# Design review: a minibinder against a G39P domain protein

The target was the replicative helicase inhibitor G39P N-terminal domain-containing protein from Pseudomonadota.

Target sequence: MQDKPTQPTAGPATAASAISSPTGHGRSERARATESHIDAINQAFELFRLNYHNQYFAAFPDVQTLNMAKRLWLDALTRFSPEAILQGARRVIEASDFLPTVHKMIVACEGDNQTHGLPDTHAAYVEACNAASPKAEQRWSHPAVYLAGMAADWYFLATQPEKTAYPVFAQHYKSLCEQVRAGTRLQMPERKALPETIETPLSSAENRERLASLRKALDI

Starting binder: SEEEEDERLFLRMMRRAHAMVERDMPDASPEEKRRRMRPVFKHMARAQGGFSADEVDALIDEAMQ

Here is the predicted structure of the unmutated complex.
Amino acid sequence: MQDKPTQPTAGPATAASAISSPTGHGRSERARATESHIDAINQAFELFRLNYHNQYFAAFPDVQTLNMAKRLWLDALTRFSPEAILQGARRVIEASDFLPTVHKMIVACEGDNQTHGLPDTHAAYVEACNAASPKAEQRWSHPAVYLAGMAADWYFLATQPEKTAYPVFAQHYKSLCEQVRAGTRLQMPERKALPETIETPLSSAENRERLASLRKALDI
Amino acid sequence: SEEEEDERLFLRMMRRAHAMVERDMPDASPEEKRRRMRPVFKHMARAQGGFSADEVDALIDEAMQ
């Protein structure tokens, strides 16, 4: 068993600029997240240095300019998780020959709903309307669908026509999707890990039985 | 439009840069603060293609108000 890893600080520190961590000890979860965000920004800029070389040095010709840019980017991208920031940087590099602006970086960090496993809004609405009770114990395609249904009110969804209920559901779902794309990890309230083996793909008959149960549960 | 959204983001970033400069260099002259901010935005403005160097300076002055 290896004794530890002192993190090798080996990397050539030729890009001497790094944003200092404001704190690292035992404070809040936000303070720890800030350190991880700083690391992600530094890694994204290193990827840009390696992939855009001349453009990078033309944009950031000295340490003061680079540090200011990193701090501005950190502030602009704070709403994204560190992982989303790194994935955004990779998407830009794969798609563009040009060093991105912050706006292009924001778009790349957002990605799309499909990238995050989020069903489209109407499919999510149908899933929410068809869910059996207890709602929290069902197998949801994404926690955002459950949370949007809860926010729209399950009784409201069950009793109102789509013309009325869908806009309310969609407003909540869109907001949750924005949070997910920004890196928020949504969780089911009081959810227990279910044995996943009982959630094998459902047959058509099982789907019909679920729909019948849903109608019964909603028929007040 | 996308161009209007880029301009709004650009201005927001200038206001944030001003806040950073005021925090980091509170005793610096206004001209030194501008000099600190200018290079970051000059290159970004060229990459976007929307602002001349004089326009960047004017926007920095507005953000510092």
């Amino acid at each position: 068993m290896q004794d530890k890893p002192t993190q090798p600080t080996a990397g050539p520190a030729t890009a001497a600029s790094a944003i200092s961590s404001p704190t690292g000890h035992g404070r809040s979860e936000r303070a720890r997240a800030t350190e991880s965000h700083i690391d992600a920004i530094n890694q994204a800029f290193e990827l840009f240095r390696l992939n855009y070389h001349n453009q990078y040095f033309a944009a950031f010709p000295d340490v003061q300019t680079l540090n200011m840019a990193k701090r501005l980017w950190l502030d602009a991208l704070t709403r994204f998780s560190p992982e989303a920031i790194l994935q955004g940087a990779r998407r830009v590099i794969e798609a563009s020959d040009f060093l991105p602006t912050v706006h292009k970086m924001i778009v790349a960090c957002e990605g799309d709903n499909q990238t995050h496993g989020l069903p489209d809004t109407h499919a999510a609405y149908v899933e929410a309307c068809n869910a059996a009770s207890p709602k929290a114990e069902q197998r949801w395609s994404h926690p955002a669908v459950y949370l949007a249904g809860m926010a729209a009110d399950w009784y409201f969804l069950a009793t109102q026509p789509e013309k009325t209920a869908y806009p309310v559901f969609a407003q909540h779902y869109k907001s949750l999707c924005e949070q997910v794309r920004a890196g928020t990890r949504l969780q089911m309230p009081e959810r227990k890990a279910l044995p996943e083996t009982i959630e094998t793909p459902l047959s058509s008959a099982e789907n019909r039985e679920r729909l019948a149960s849903l109608r019964k549960a909603l028929d007040i | 439009s996308e161009e209007e959204e880029d301009e709004r983001l650009f201005l927001r970033m200038m206001r944030r840069a001003h806040a950073m400069v005021e925090r980091d260099m509170p005793d610096a002259s206004p001209e030194e603060k501008r000099r600190r901010m200018r290079p970051v935005f000059k290159h970004m403005a060229r990459a976007q293609g929307g602002f001349s160097a004089d326009e960047v300076d004017a926007l920095i002055d507005e953000a510092m108000q």

All structures and binding outcomes here were predicted computationally, and none was measured.

## Helix 1 and the flank of helix 2

The first mutant, R16L with M20I, was a large predicted regression from the starting baseline. Binder Arg16 had formed a salt bridge with target Asp75, while Met20 lay against target Arg71 and Leu72. The mutant could not be placed reliably. Losing the positive charge may have mattered, but neither replacement was tested alone.

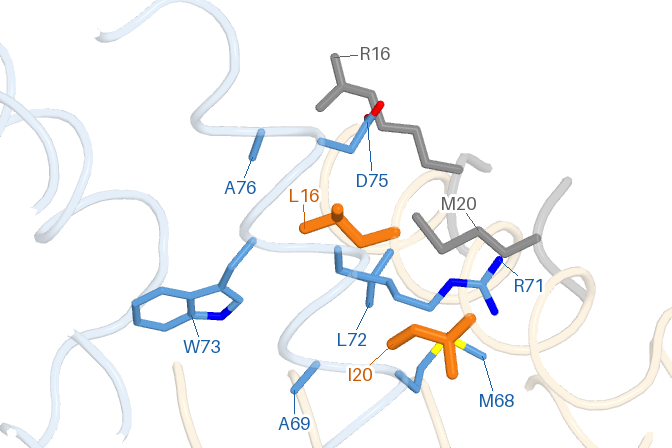
R16L and M20I overlaid on the earlier pose near target Arg71, Leu72 and Asp75, with old side chains gray, new ones orange and target residues blue. The close-ups each come from a single predicted structure, whose polar contacts are dashed; the discussion ignores those that don't recur across predictions.

Next came E5S, R23W, P39Y and H43W, which greatly worsened predicted binding. Binder Glu5 had rested on target His103, and binder His43 on target Ala59. Three new large aromatic side chains may have been hard to accommodate, though no dependable pose emerged to show this.

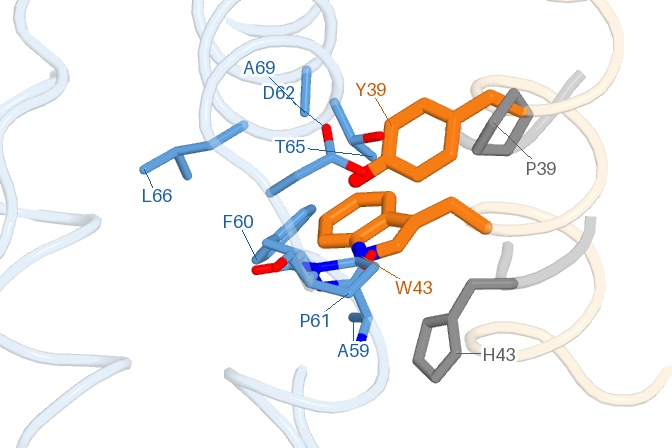
H43W and P39Y overlaid on the earlier pose near target Ala59, Pro61 and Thr65.

With D6K and R16K, predicted binding rose sharply, and this mutant became the baseline. Binder Lys6 touched target His103 without the aspartate's hydrogen bond. Lys16 kept the salt bridge to target Asp75 but lost contact with target Leu72. These contacts did not explain the gain.

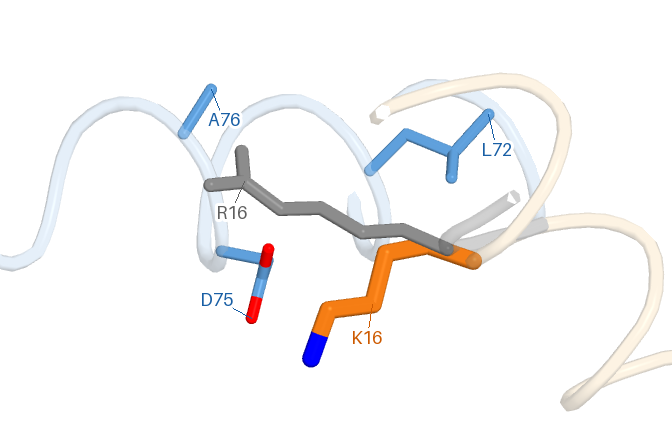
R16K beside target Leu72 and Asp75.

The binder bearing M20I, R23E, M44Q and A47G was predicted to engage more tightly than the baseline, and all four replacements were kept. Glu23 turned a like-charge encounter with target Arg71 into a salt bridge, and Gln44 hydrogen-bonded to the backbone of target Val102. Either could have helped. Ile20 lay against target Met68 and Arg71, while Gly47, like the alanine, only grazed target Thr101.

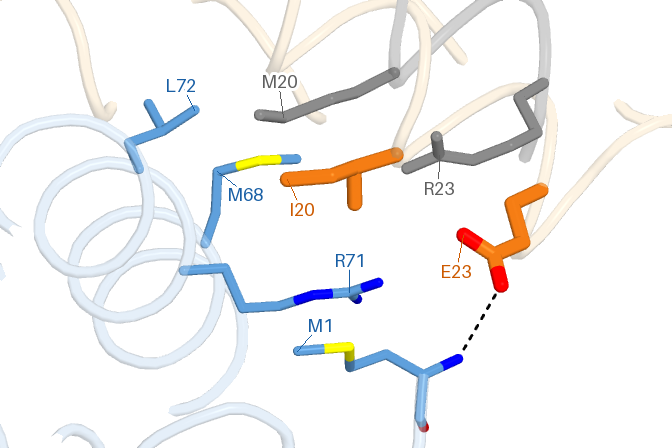
M20I and R23E beside target Met68, Arg71 and Leu72.

## Around target Leu72 and Asp75

The K16L and F41Y mutant fell far below the baseline in predicted binding. Leu16 touched target Leu72 and Asp75, as had Lys16, whose salt bridge was absent in this baseline. Tyr41 lost the phenylalanine's contact with target Leu72, as did neighbouring binder Val40. Both removing a charge near an acid and adding a hydroxyl to a nonpolar cluster were plausible costs.

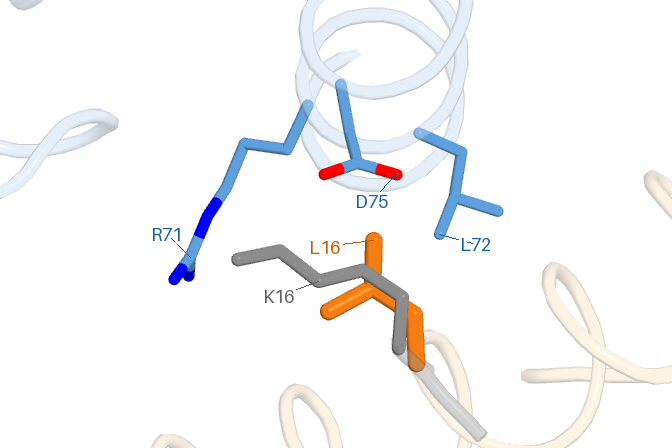
K16L beside target Leu72 and Asp75.

Pairing K16Y with P39S made modelled binding much worse and left the pose uncertain. Tyrosine removed the positive charge near target Asp75, again suggesting a preference for a base there. However, replacing binder Pro39, which had skimmed target Ala59 and Thr65, could also have altered helix 2.

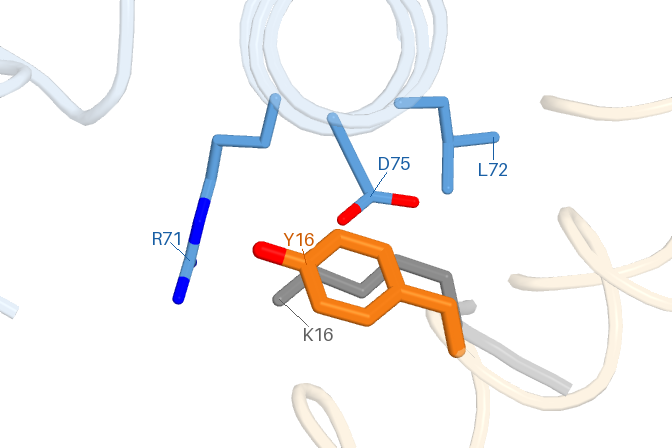
K16Y overlaid on the earlier pose near target Leu72 and Asp75.

With R12K and E23Q, predicted binding stayed about level, and the baseline was retained. Lys12 brushed target Asp75, where Arg12 had made no lasting contact. Gln23 gave up the salt bridge to target Arg71, suggesting that this bridge was dispensable here.

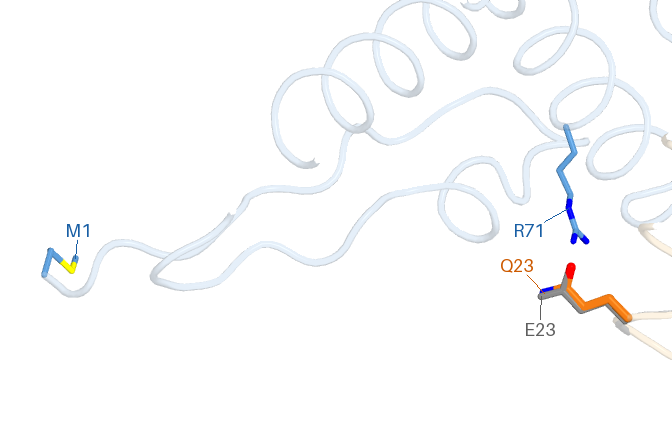
E23Q beside target Arg71.

## The target's Gln64 to Leu72 helix and Leu99 loop

The binder carrying R36D and H43Y was predicted to hold less tightly than the baseline. Asp36 lost the arginine's contact with target Gln64. Tyr43 still lay against target Ala59 and Leu99 but lacked the histidine's hydrogen bonds to the target backbone at Leu99 and Pro100. Ring packing probably could not substitute for those bonds.

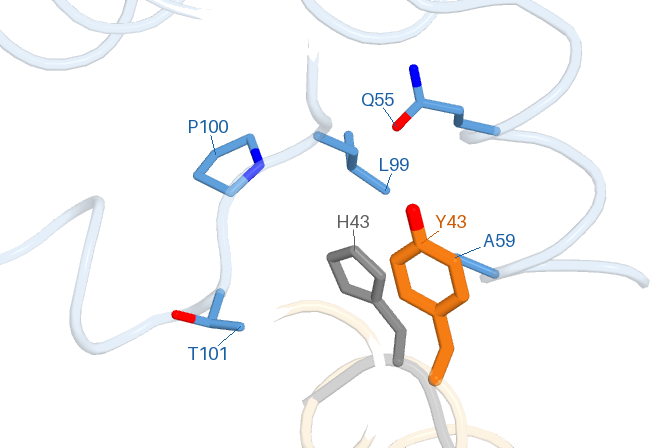
H43Y beside target Ala59, Leu99 and Pro100.

The mutant combining R12D, V21W, R36H and Q44K was a large predicted step backward, with no reliable placement. It replaced the glutamine bonded to target Val102 and put a bulky ring where binder Val21 had only grazed target Met68. The loss could not be assigned to any one replacement.

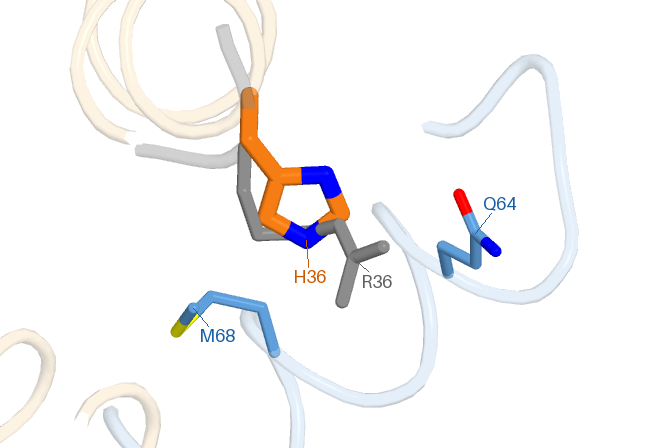
R36H overlaid on the earlier pose near target Gln64 and Met68.

Then came I20E and V40L, which markedly weakened computed binding. Glu20 formed a salt bridge with target Arg71, but binder Glu23 and Asp24 lost theirs. Leu40 touched target Thr65 in place of Leu72, and binder Phe41 also left that leucine. The new ion pair apparently did not repay the lost bridges and nonpolar packing.

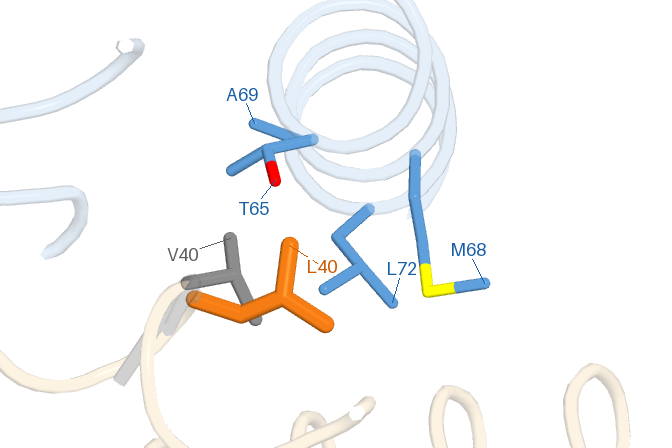
V40L among target Thr65, Met68, Ala69 and Leu72.

Under A17L, I20V, E23A and V40I, predicted binding dropped steeply. Binder Ala17, Ile20 and Val40 had together covered target Met68, Ala69 and Leu72. Resizing all three while removing a salt bridge may have spoiled the fit, but the pose was too uncertain to tell.

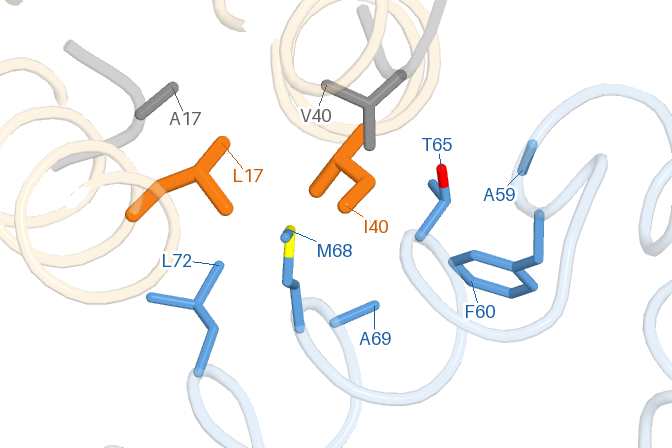
V40I and A17L near target Met68, Ala69 and Leu72.

The binder with R12M and E23V was expected to engage far less tightly than the baseline, and it found no convincing pose. Binder Arg12 had lacked a stable contact, and Glu23's bridge to target Arg71 had been lost earlier without evident cost, so the contacts left this result unexplained.

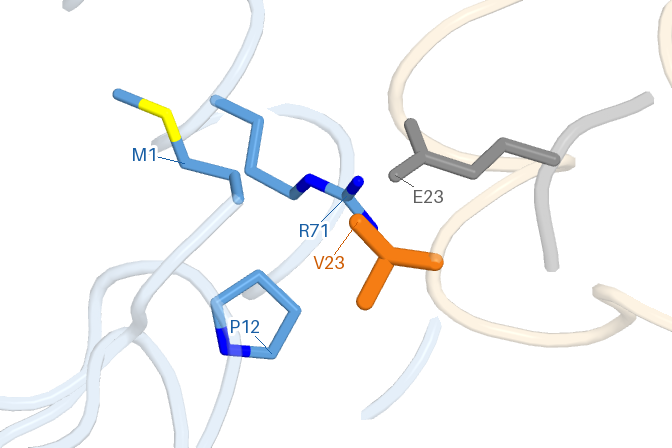
E23V overlaid on the earlier pose near target Arg71.

The R36Y and P39H mutant was a major predicted regression. Tyr36 hydrogen-bonded to the backbone of target Gln64, and His39 to target Thr65, where their predecessors had merely touched. Meanwhile, binder Val40 left target Ala69 and Leu72, and binder His43 lost its bond to target Pro100. The new bonds may have come at the expense of helix 2's seating.

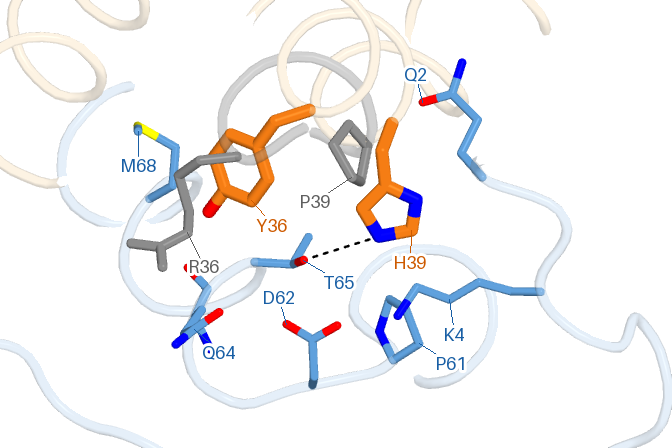
P39H and R36Y near target Pro61, Gln64 and Thr65.

## Target Met68 and the rims of the interface

Combining K6N, K16R, A17L and R36Q greatly worsened predicted binding. Asn6 stayed on target His103, Arg16 bridged to target Asp75, and Gln36 hydrogen-bonded to target Thr65. Yet Leu17 only skimmed target Leu72, where alanine had packed. Binder Leu9 lost target Val102, and binder Val40 lost target Met68 and Leu72, suggesting a poorer nonpolar fit despite some new contacts elsewhere.

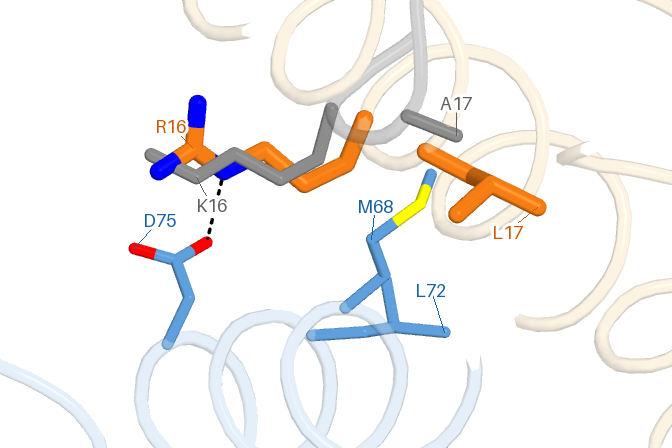
K16R and A17L beside target Met68, Leu72 and Asp75.

With A17M and Q48D, predicted binding went up, and both entered the baseline. Met17 reached target Met68 as well as Leu72, perhaps because its flexible, unbranched chain fitted where leucine had not. Asp48 hydrogen-bonded to target Thr101, whereas the glutamine had only brushed target His103. Binder Ile20 gained target Leu72, while binder Val40 lost its packing, so Val40's contacts were evidently not essential here.

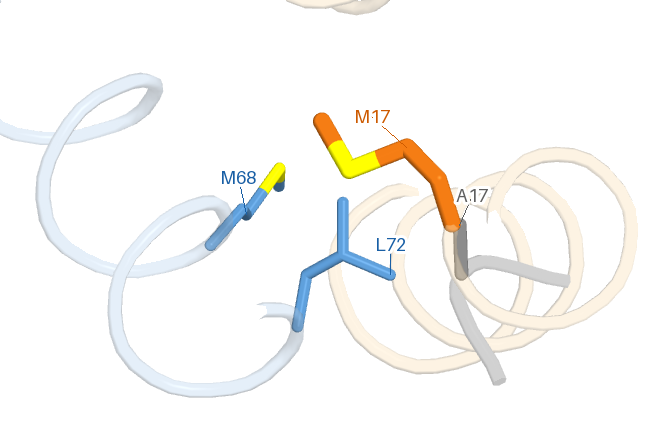
A17M beside target Met68 and Leu72.

The binder bearing K16R, D24P, P39T and D48A was predicted to hold far less tightly than the new baseline and could not be positioned with confidence. The replacements removed the acids that had bonded to target Arg71 and Thr101, along with the proline against target Ala59 and Pro61. Pro24 may also have distorted the end of binder helix 1.

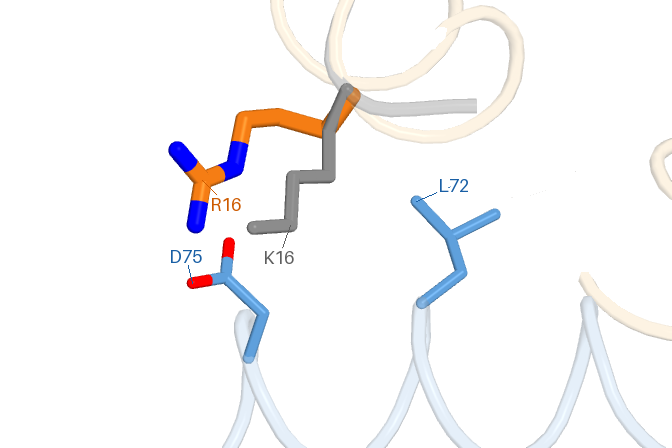
K16R overlaid on the earlier pose near target Leu72 and Asp75.

The mutant with E7K, M13L, R36V and F51Y showed essentially no predicted change and was not adopted. Leu13 preserved the methionine's packing against target Leu72 and Val102, while binder positions 7 and 51 stayed off the interface. Val36 retained only target Thr65, losing the arginine's bonds to target Asp62 and Gln64. New contacts from binder Met25 and Arg35 to target Gln64 may have compensated.

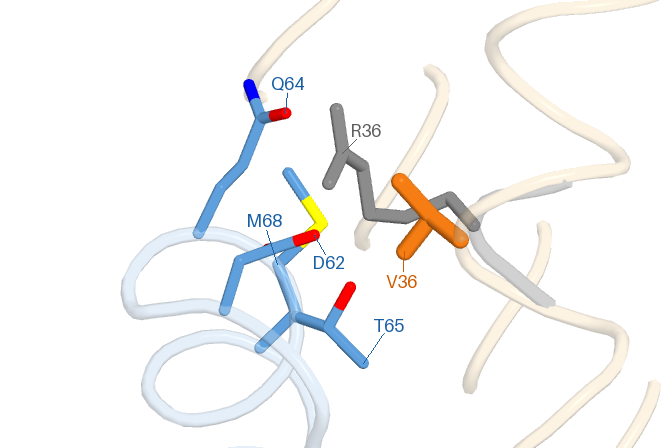
R36V near target Asp62, Gln64 and Thr65.

## The interface as a whole

The best design carried D6K, R16K, A17M, M20I, R23E, M44Q, A47G and Q48D. It had a confidently modelled interface and was predicted to bind far better than the start.

Final binder: SEEEEKERLFLRMMRKMHAIVEEDMPDASPEEKRRRMRPVFKHQARGDGGFSADEVDALIDEAMQ

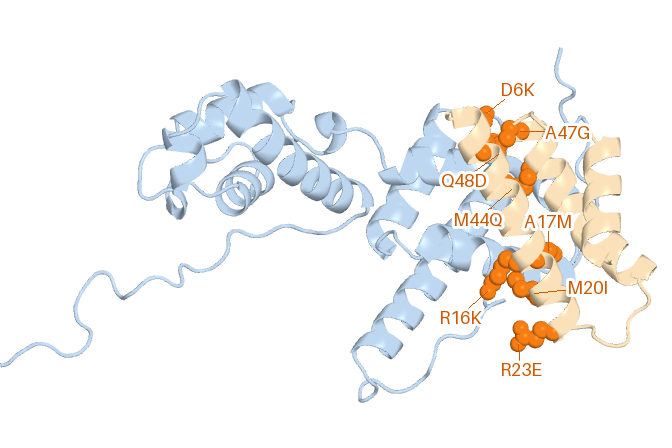
The final complex, with the target pale blue, the binder pale orange and side chains differing from the start as orange spheres.

The predictions favored a nonpolar centre, with binder Leu9 on target Val102 and Ile106, and binder Met13, Met17, Ile20 and Phe41 around target Leu72. Binder Met17 and Ile20 also covered target Met68, and position 13 tolerated leucine. Beside this centre, they favored a base at binder position 16, preferably lysine, facing target Asp75, and acids at 23 and 24 facing target Arg71, although glutamine was tolerated at 23. On helix 2, they favored hydrogen-bonding side chains: binder His43 and Gln44 to the target backbone at Pro100 and Val102, and binder Asp48 to target Thr101.

They disfavored binders with leucine or tyrosine at 16, leucine at 17, glutamate at 20, proline at 24, larger side chains at 40, tyrosine at 41, larger rings at 43, or a replacement for Pro39. Because every mutant combined replacements, these preferences remained inferences. Several mutants gained a polar bond yet fared worse as packing elsewhere was lost, so the predictions favored judging each new contact by its effect on the whole interface.